A helical minibinder against a Streptococcus mitis mobile element protein

The surface covered by the binder was a largely helical face of a mobile element protein from Streptococcus mitis, a mix of nonpolar and polar side chains from two stretches far apart in sequence. The binder, 64 residues long, laid two helices against it.

Target sequence, possibly one domain of the protein: MLDRFHIVQHMSRAMSCVRVQIMNQFHRKSHEYKAIKRYWKLIQQDSRKLSDKRFYRPTFRMHLANKEILDKLLSYSEDLKHHYHLYDSCFFTFRIRNRINFSGSLRTI

Starting binder: HLSLEEIIKEVKELLKKVKKEYKKFMKNKGGKGSKRYRKKSKENSEYFFNILERILREVLEELE

A model of the two together, with the target as the first chain:
């Protein structure tokens, strides 16, 4: 029996364990380590909620949107990229499940 | 507008992909580093894939 709060907690914990393990493959003073540590929330959120507004990002010395920052983080490690894409795909199934439950729920006029 | 049958099919396809990617990842050893580091990386990845597989199976049970 699936609980929405339980699913999100398990997904987030699982992705966090992998992210931290991969982040620690880099030296603590490396660009890659600092970038993954600074922008960890982009990895663990629903990709459809990522802003496309570009701001100057001193970490990268570029104007980047959150989606573009995420793409850069994933480029640092194929392991991170593979885990992330599966994780994000599971958010898709979770969103579909919620839409079905929402459509069948009691809605007041 | 996706039908319930189409949604079930897509979730089943994702479950198959998760299983295939897990096997592929284990063949590629998941990363670099010392043998002890690679063992921990493998354990974290096993947890990750097991959680995703469990979630997808539970979603299918709820939809079917």
């Amino acid at each position: 029996m699936l609980d929405r709060f339980h699913i999100v907690q398990h997904m987030s914990r699982a992705m966090s364990c992998v992210r931290v393990q991969i982040m620690n493959q880099f030296h603590r003073k490396s660009h890659e380590y600092k970038a993954i540590k600074r922008y960890w929330k982009l990895i663990q959120q629903d990709s459809r909620k990522l802003s496309d507004k570009r701001f100057y990002r001193p970490t990268f010395r570029m104007h980047l949107a959150n989606k573009e920052i995420l793409d850069k983080l994933l480029s640092y490690s194929e392991d991170l990229k593979h885990h992330y894409h599966l994780y994000d795909s599971c958010f898709f199934t979770f969103r579909i499940r919620n839409r079905i439950n929402f459509s069948g729920s009691l809605r007041t006029i | 507008h996706l039908s319930l049958e189409e949604i079930i099919k897509e979730v089943k396809e994702l479950l198959k992909k998760v299983k295939k990617e897990y096997k592929k990842f284990m063949k590629n050893k998941g990363g670099k580093g010392s043998k002890r580091y690679r063992k921990k990386s493998k354990e974290n990845s096993e947890y990750f894939f097991n959680i995703l597989e469990r979630i997808l199976r539970e979603v299918l049970e709820e939809l079917e």

The target's side of the interface ran mainly from I7 to Q25 and from H83 to I100. Each step introduced mutations into the baseline, the best design up to that point. All structures and effects on binding were computed, and none was tested experimentally.

Step 1. Binding-wise, the S41A variant was predicted to be unchanged. The serine, in the binder's second helix, had only grazed target Q21. Alanine rested against that glutamine, and binder F49 picked up target H83, but neither contact brought an evident advantage. The baseline was kept.

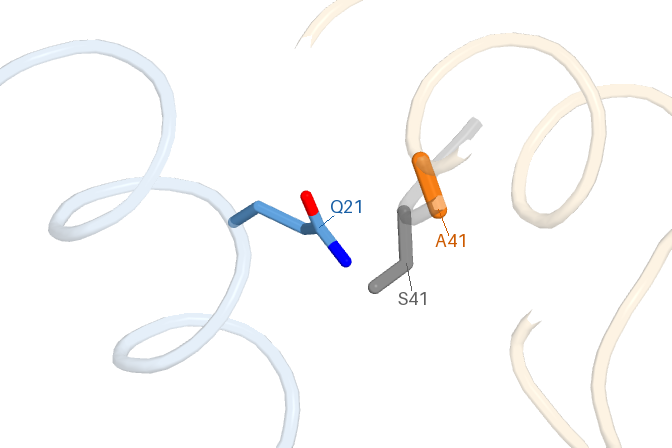
S41A beside target Q21, with the old side chain in gray, the new one in orange and the target residue in blue. Throughout, dashed lines are the polar contacts of just the one model drawn; the text goes by what most predictions agree on, which may be fewer bonds.

Step 2. G30N with K40R came out as probably indistinguishable from the baseline. Binder position 30, in a loop, had no steady target contact as either residue. In the second helix, arginine kept the lysine's charge and its glancing approach to target Q21. Neither mutation was retained.

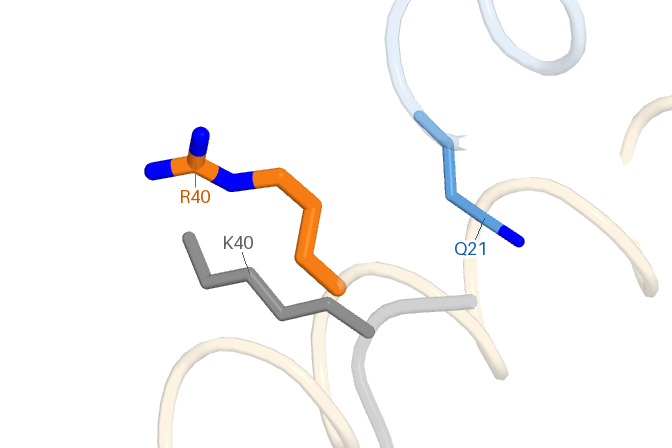
K40R near target Q21.

Step 3. Modeled next were V11T and I55L, which together appeared to enhance binding. In the first helix, threonine touched target T93 as valine had. In the second, leucine kept the isoleucine's contacts with target I7 and M11 and also reached C90 and F94, while binder L52 gained target M11. Leucine's branch lies farther from the backbone and may have suited this nonpolar patch, though neither mutation was tested alone. The pair entered the baseline.

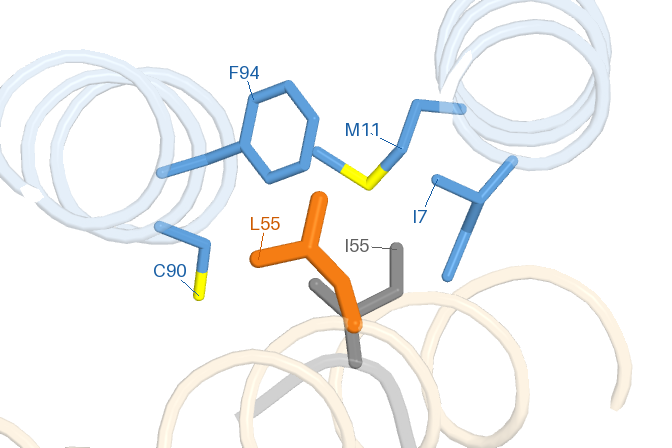
I55L among target I7, M11, C90 and F94.

Step 4. The S45A variant, modeled with the target, was seemingly a stronger binder. This second-helix serine had hydrogen-bonded to target H83 in the starting design but by now only brushed it. Alanine made no steady contact, and binder T11 and L56 both lost target T93. The contacts did not explain the gain, although alanine's preference for helices might. S45A was carried forward.

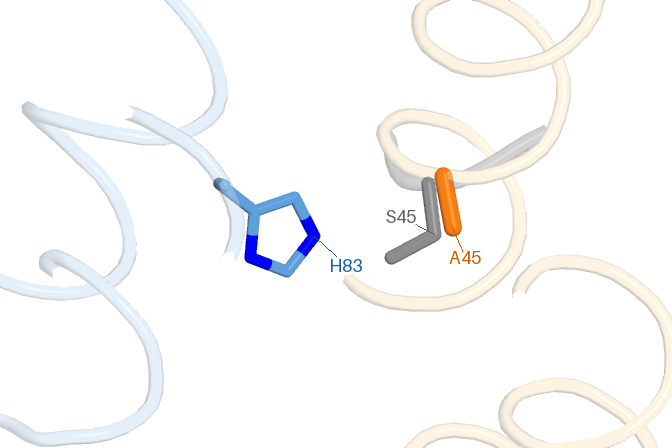
S45A near target H83.

Step 5. L2M left predicted binding unchanged. Neither leucine nor methionine made steady contact with the target from this loop position at the binder's N-terminus, so the exchange presumably had little to act on. The baseline stood.

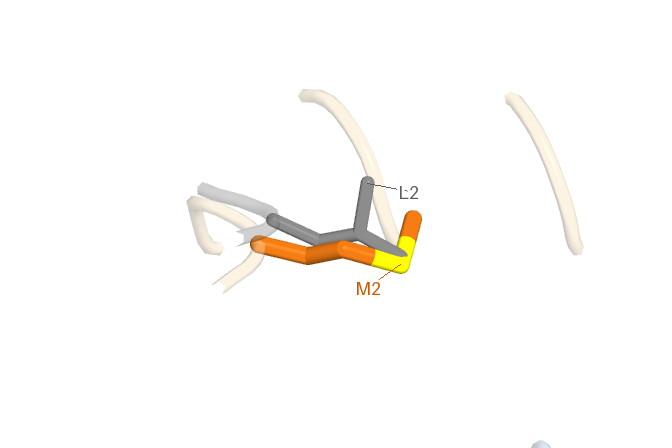
L2M, with no target residue close enough to be drawn.

Step 6. V59A was probably much looser than the baseline. The valine, late in the second helix, had lain against target F94 and R97, and alanine reached neither. Binder Y47 gained target C17, but the lost nonpolar packing apparently mattered far more. Valine stayed.

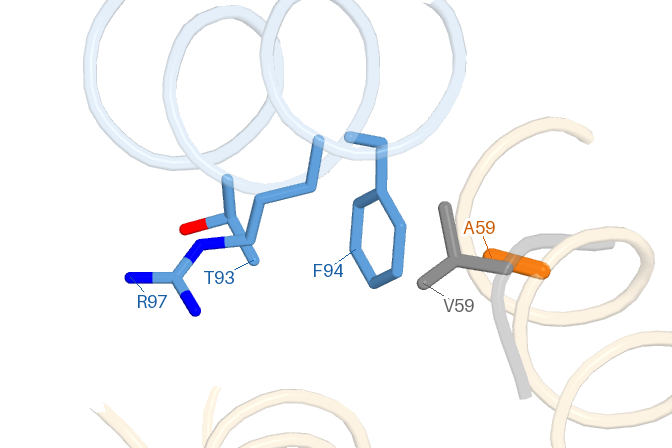
V59A facing target T93, F94 and R97.

Step 7. Y47M and F49L, modeled together in the second helix, appeared to impair binding severely. The tyrosine had hydrogen-bonded to target H10 and covered H10, R13 and A14, whereas methionine kept only A14. Leucine scarcely reached target L86, which the phenylalanine had touched. The binder shifted, and its N44 lost a hydrogen bond to target Q21. Removing either aromatic ring could have contributed, and the pair was dropped.

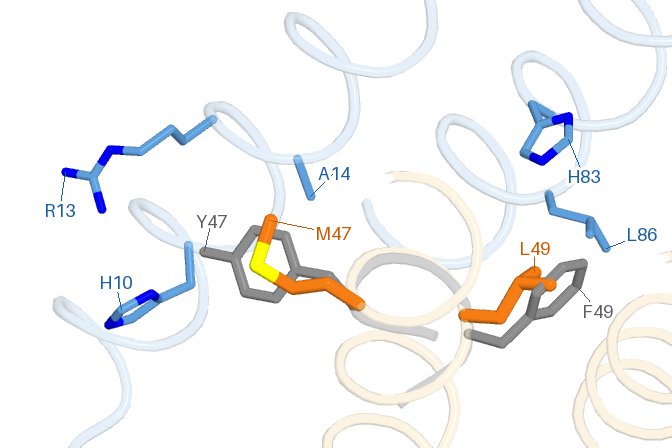
Y47M and F49L with target H10, R13, A14, H83 and L86.

Step 8. In the modeled complex, Y37L seemed no different as a binder. The second-helix tyrosine had contacted target Q21 and Q25, hydrogen-bonding to the latter. Leucine met target C17 and Q21 instead, with the binder in a different pose, so this was no simple local exchange. The baseline was retained.

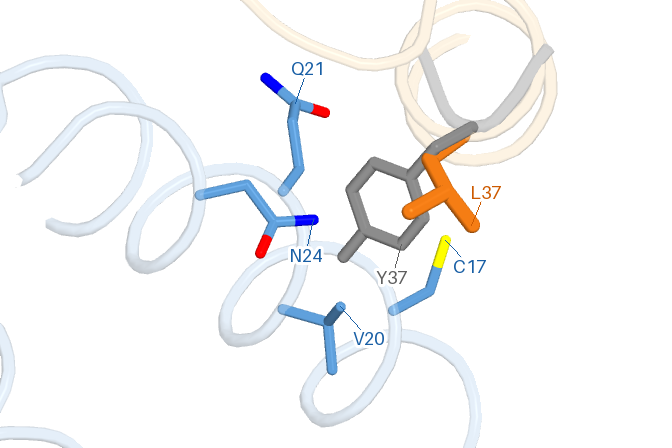
Y37L with target C17, V20, Q21 and N24, the old binder laid onto the new pose.

Step 9. The variant carrying L14I and Y47F was predicted to be greatly impaired. In the first helix, isoleucine kept target S89 but lost the leucine's contact with C90. Phenylalanine at 47 still covered target R13 and A14 but, lacking a hydroxyl, gave up the hydrogen bond and packing with H10. That echoed step 7, yet both steps included another mutation, so the tyrosine's importance remained an inference. Neither change was kept.

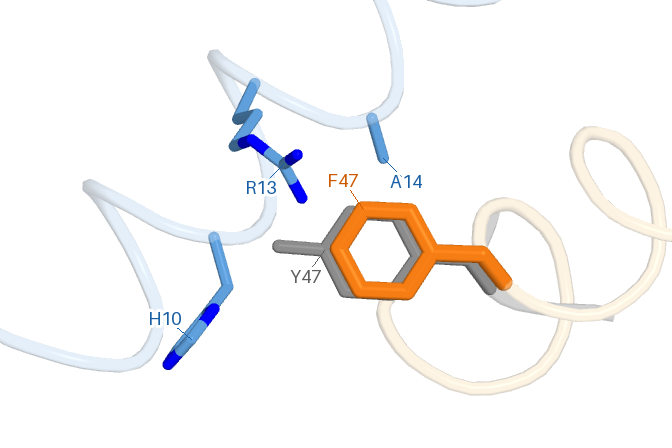
Y47F beside target H10, R13 and A14.

Step 10. L55F with E62A was likely to bind far more loosely than the baseline. Phenylalanine touched target I7, M11, C90 and F94, as leucine had, but binder V59 lost target F94. Near the end of the second helix, alanine still touched target R97 but could form neither the glutamate's salt bridge to it nor its hydrogen bond to target N101. Crowding and lost charge pairing were both plausible causes, and the pair was discarded.

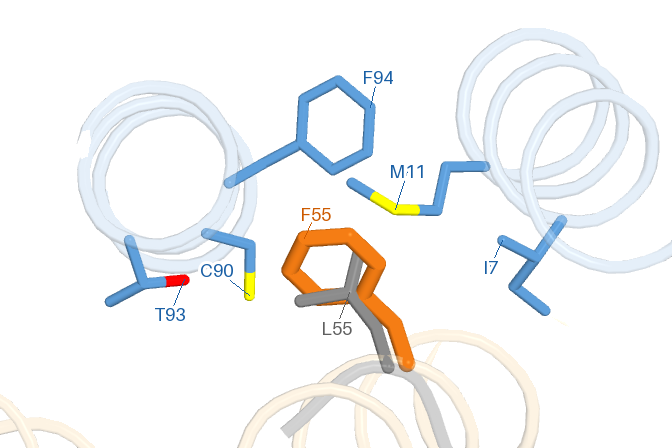
L55F among target I7, M11, C90, T93 and F94.

Step 11. Modeling F49M appeared to leave binding unaffected. Methionine only skimmed target L86, where the ring had rested, and the pose shifted. Binder L14 traded target C90 for F92, binder E21 moved its hydrogen bond from target H82 to H85, binder F25 gained target D79, and binder K17 lost target L86. These exchanges may have balanced out. F49 stayed, though its ring looked dispensable, pointing tentatively to Y47M in step 7.

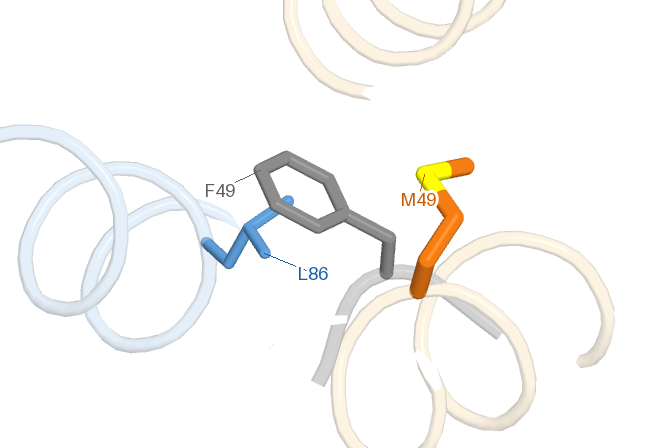
F49M near target L86, the old binder laid onto the new pose.

Step 12. K40R, now modeled alone, was seemingly no different as a binder. Arginine settled against target Q21, which lysine had hardly reached, but added no hydrogen bond. As in step 2, either long basic side chain seemed acceptable, and the baseline was unchanged.

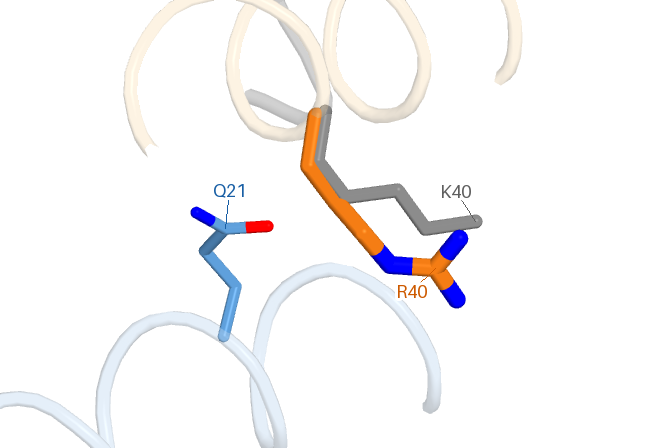
K40R beside target Q21.

Step 13. Predicted binding was impaired for L14M combined with V59I. Methionine preserved the leucine's contacts with target S89 and C90. Isoleucine kept target R97 but touched T93 in place of F94. Together with step 6, this hinted that valine was the size best suited to reaching F94, although the more flexible methionine could also have carried a cost. Both mutations were set aside.

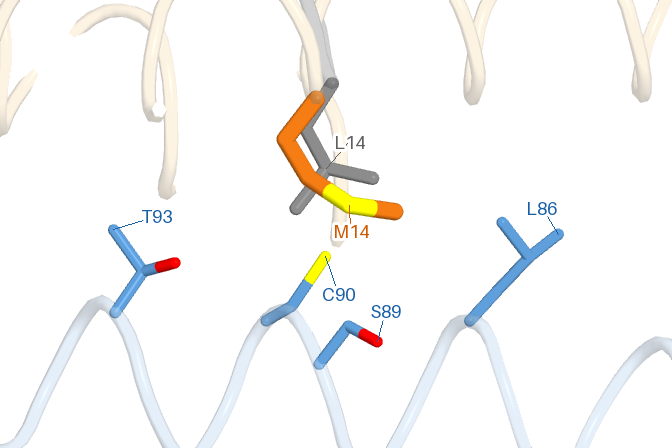
L14M with target L86, S89, C90 and T93.

Step 14. L52I probably loosened binding a great deal relative to the baseline. From the middle of the second helix, leucine had spanned target M11, L86 and C90, and isoleucine kept only C90. Binder L55 also lost target C90 and binder V59 lost target F94, despite new contacts from binder F48 to target L86 and binder L56 to target T93. Branching next to the backbone seemed to fit this central site poorly, so leucine remained.

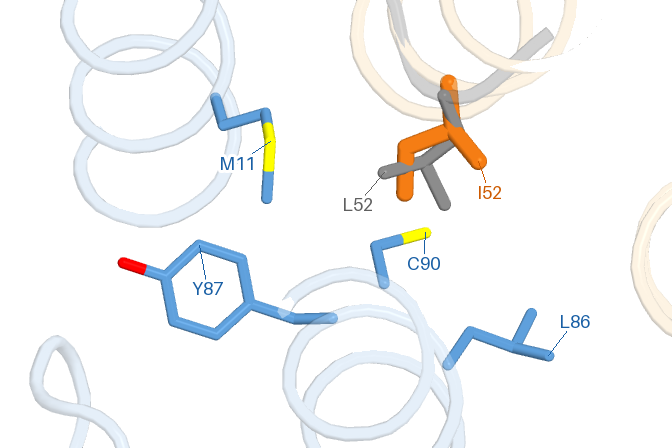
L52I among target M11, L86, Y87 and C90.

Step 15. Modeled by itself, L55F appeared to impair binding. The ring again met the leucine's partners, target I7, M11, C90 and F94, and binder V59 again lost target F94, perhaps displaced by the added bulk. The predicted penalty was smaller than in step 10, suggesting that E62A had added to the loss there. The baseline kept L55.

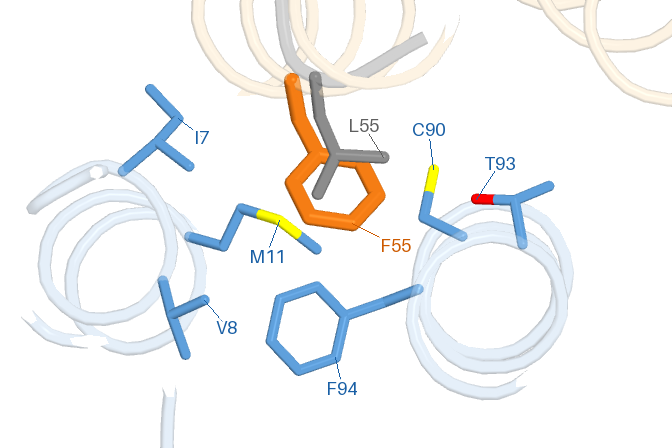
L55F surrounded by target I7, V8, M11, C90, T93 and F94.

Step 16. The I7F variant, modeled in complex, was seemingly a stronger binder. Early in the binder's first helix, isoleucine had touched target I96 and I100. Phenylalanine kept I96 and exchanged I100 for T93, while binder L56 regained target T93. The broad ring may have closed the packing around that threonine's methyl group. I7F joined the baseline.

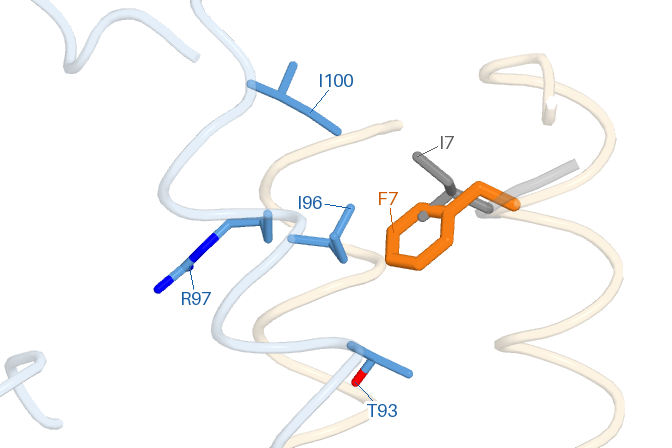
Binder I7F facing target T93, I96, R97 and I100.

Step 17. For L56I, predicted binding was sharply impaired. The second-helix leucine had contacted target C90 and T93, while isoleucine only grazed T93. As the binder shifted, its F7 lost target T93 and its L14 lost target S89 and C90. Binder E21 gained a hydrogen bond to target H85, and binder F25 reached target D79 and H82, apparently without compensating. As at position 52, leucine's shape seemed to matter, and it was kept.

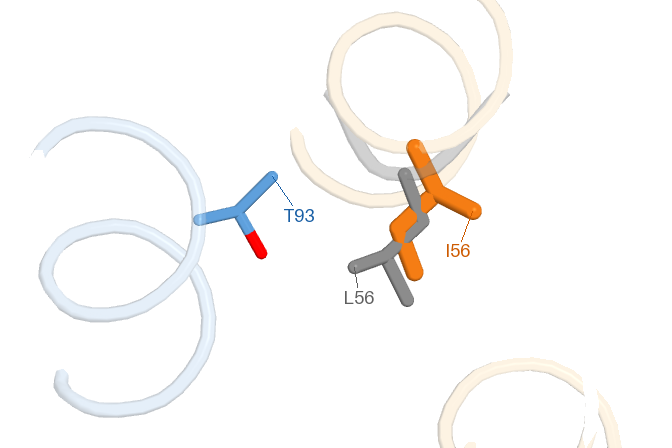
L56I near target T93, the old binder laid onto the new pose.

Step 18. N44L was probably far looser than the baseline. The second-helix asparagine had touched target C17 and hydrogen-bonded to Q21. Leucine contacted target A14, C17 and V18 but could not make that bond. The pose shifted, giving binder F25, K32 and Y37 new contacts while pulling binder F7 off target T93 and binder L14 off target S89 and C90. The small polar side chain may have helped hold the binder in register, and it stayed.

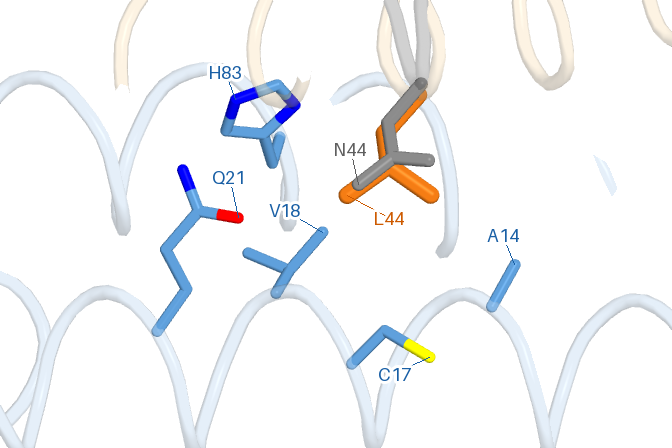
N44L with target A14, C17, V18, Q21 and H83, the old binder laid onto the new pose.

Step 19. L55Y appeared to impair binding in the model. Tyrosine kept the leucine's partners and added hydrogen bonds to target T93 and the backbone of C90 and F94. Binder F48 gained target L86, but binder L56 lost target T93 and binder L63 lost target R97. As with phenylalanine, a ring here seemed to disturb neighboring packing, and the hydrogen bonds did not make up for it. Leucine was retained.

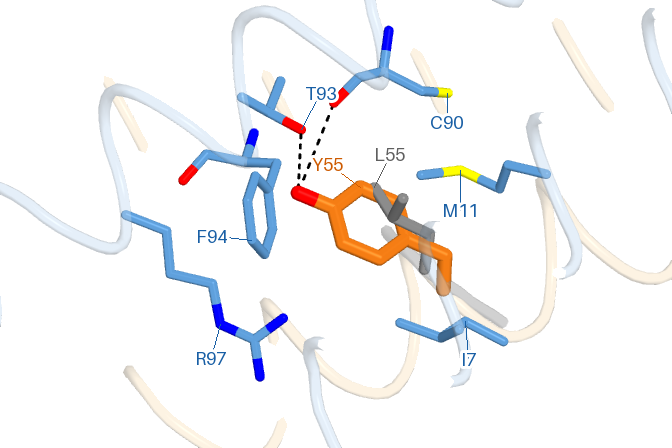
L55Y among target I7, M11, C90, T93, F94 and R97.

The best design overall came from step 16 and carried I7F, V11T, S45A and I55L. It was predicted to bind far better than the start, with a confidently modeled interface.

Final binder: HLSLEEFIKETKELLKKVKKEYKKFMKNKGGKGSKRYRKKSKENAEYFFNILERLLREVLEELE

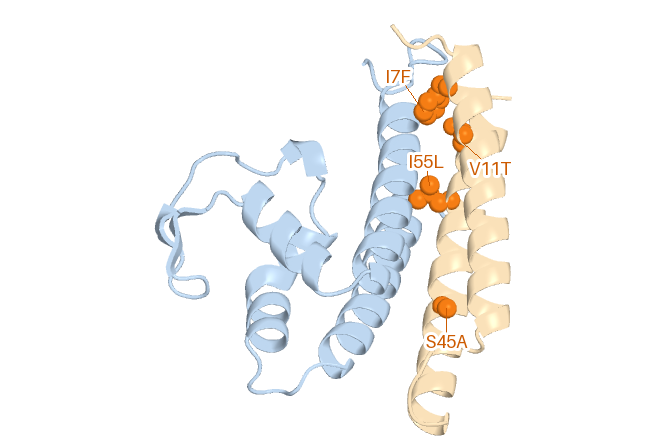
The final complex, with the target in pale blue, the binder in pale orange and the side chains that differ from the start as orange spheres.

For this target, the predictions favored closely fitted nonpolar side chains along the binder's second helix: leucines at 52, 55 and 56 over target M11, C90, T93 and F94, and valine at 59 against target F94 and R97. On the first helix, they favored phenylalanine at 7 over target T93 and I96. Binder L14 also lay on target S89 and C90, though it was never varied alone, and binder F48 covered target A14, M15, V18, H83 and Y87 but was never varied at all.

Around this core, the models favored polar partners: asparagine at binder position 44 for target Q21 and, on less direct evidence, tyrosine at 47 for target H10 and glutamate at 62 for target R97. Alanine was preferred to serine at binder position 45, while positions 2, 30, 37, 40, 41 and 49 tolerated the substitutions tried in the steps with unchanged outcomes. The predictions argued against isoleucine at 52 or 56, an aromatic ring at 55, alanine at 59 and leucine at 44, even where these created new contacts.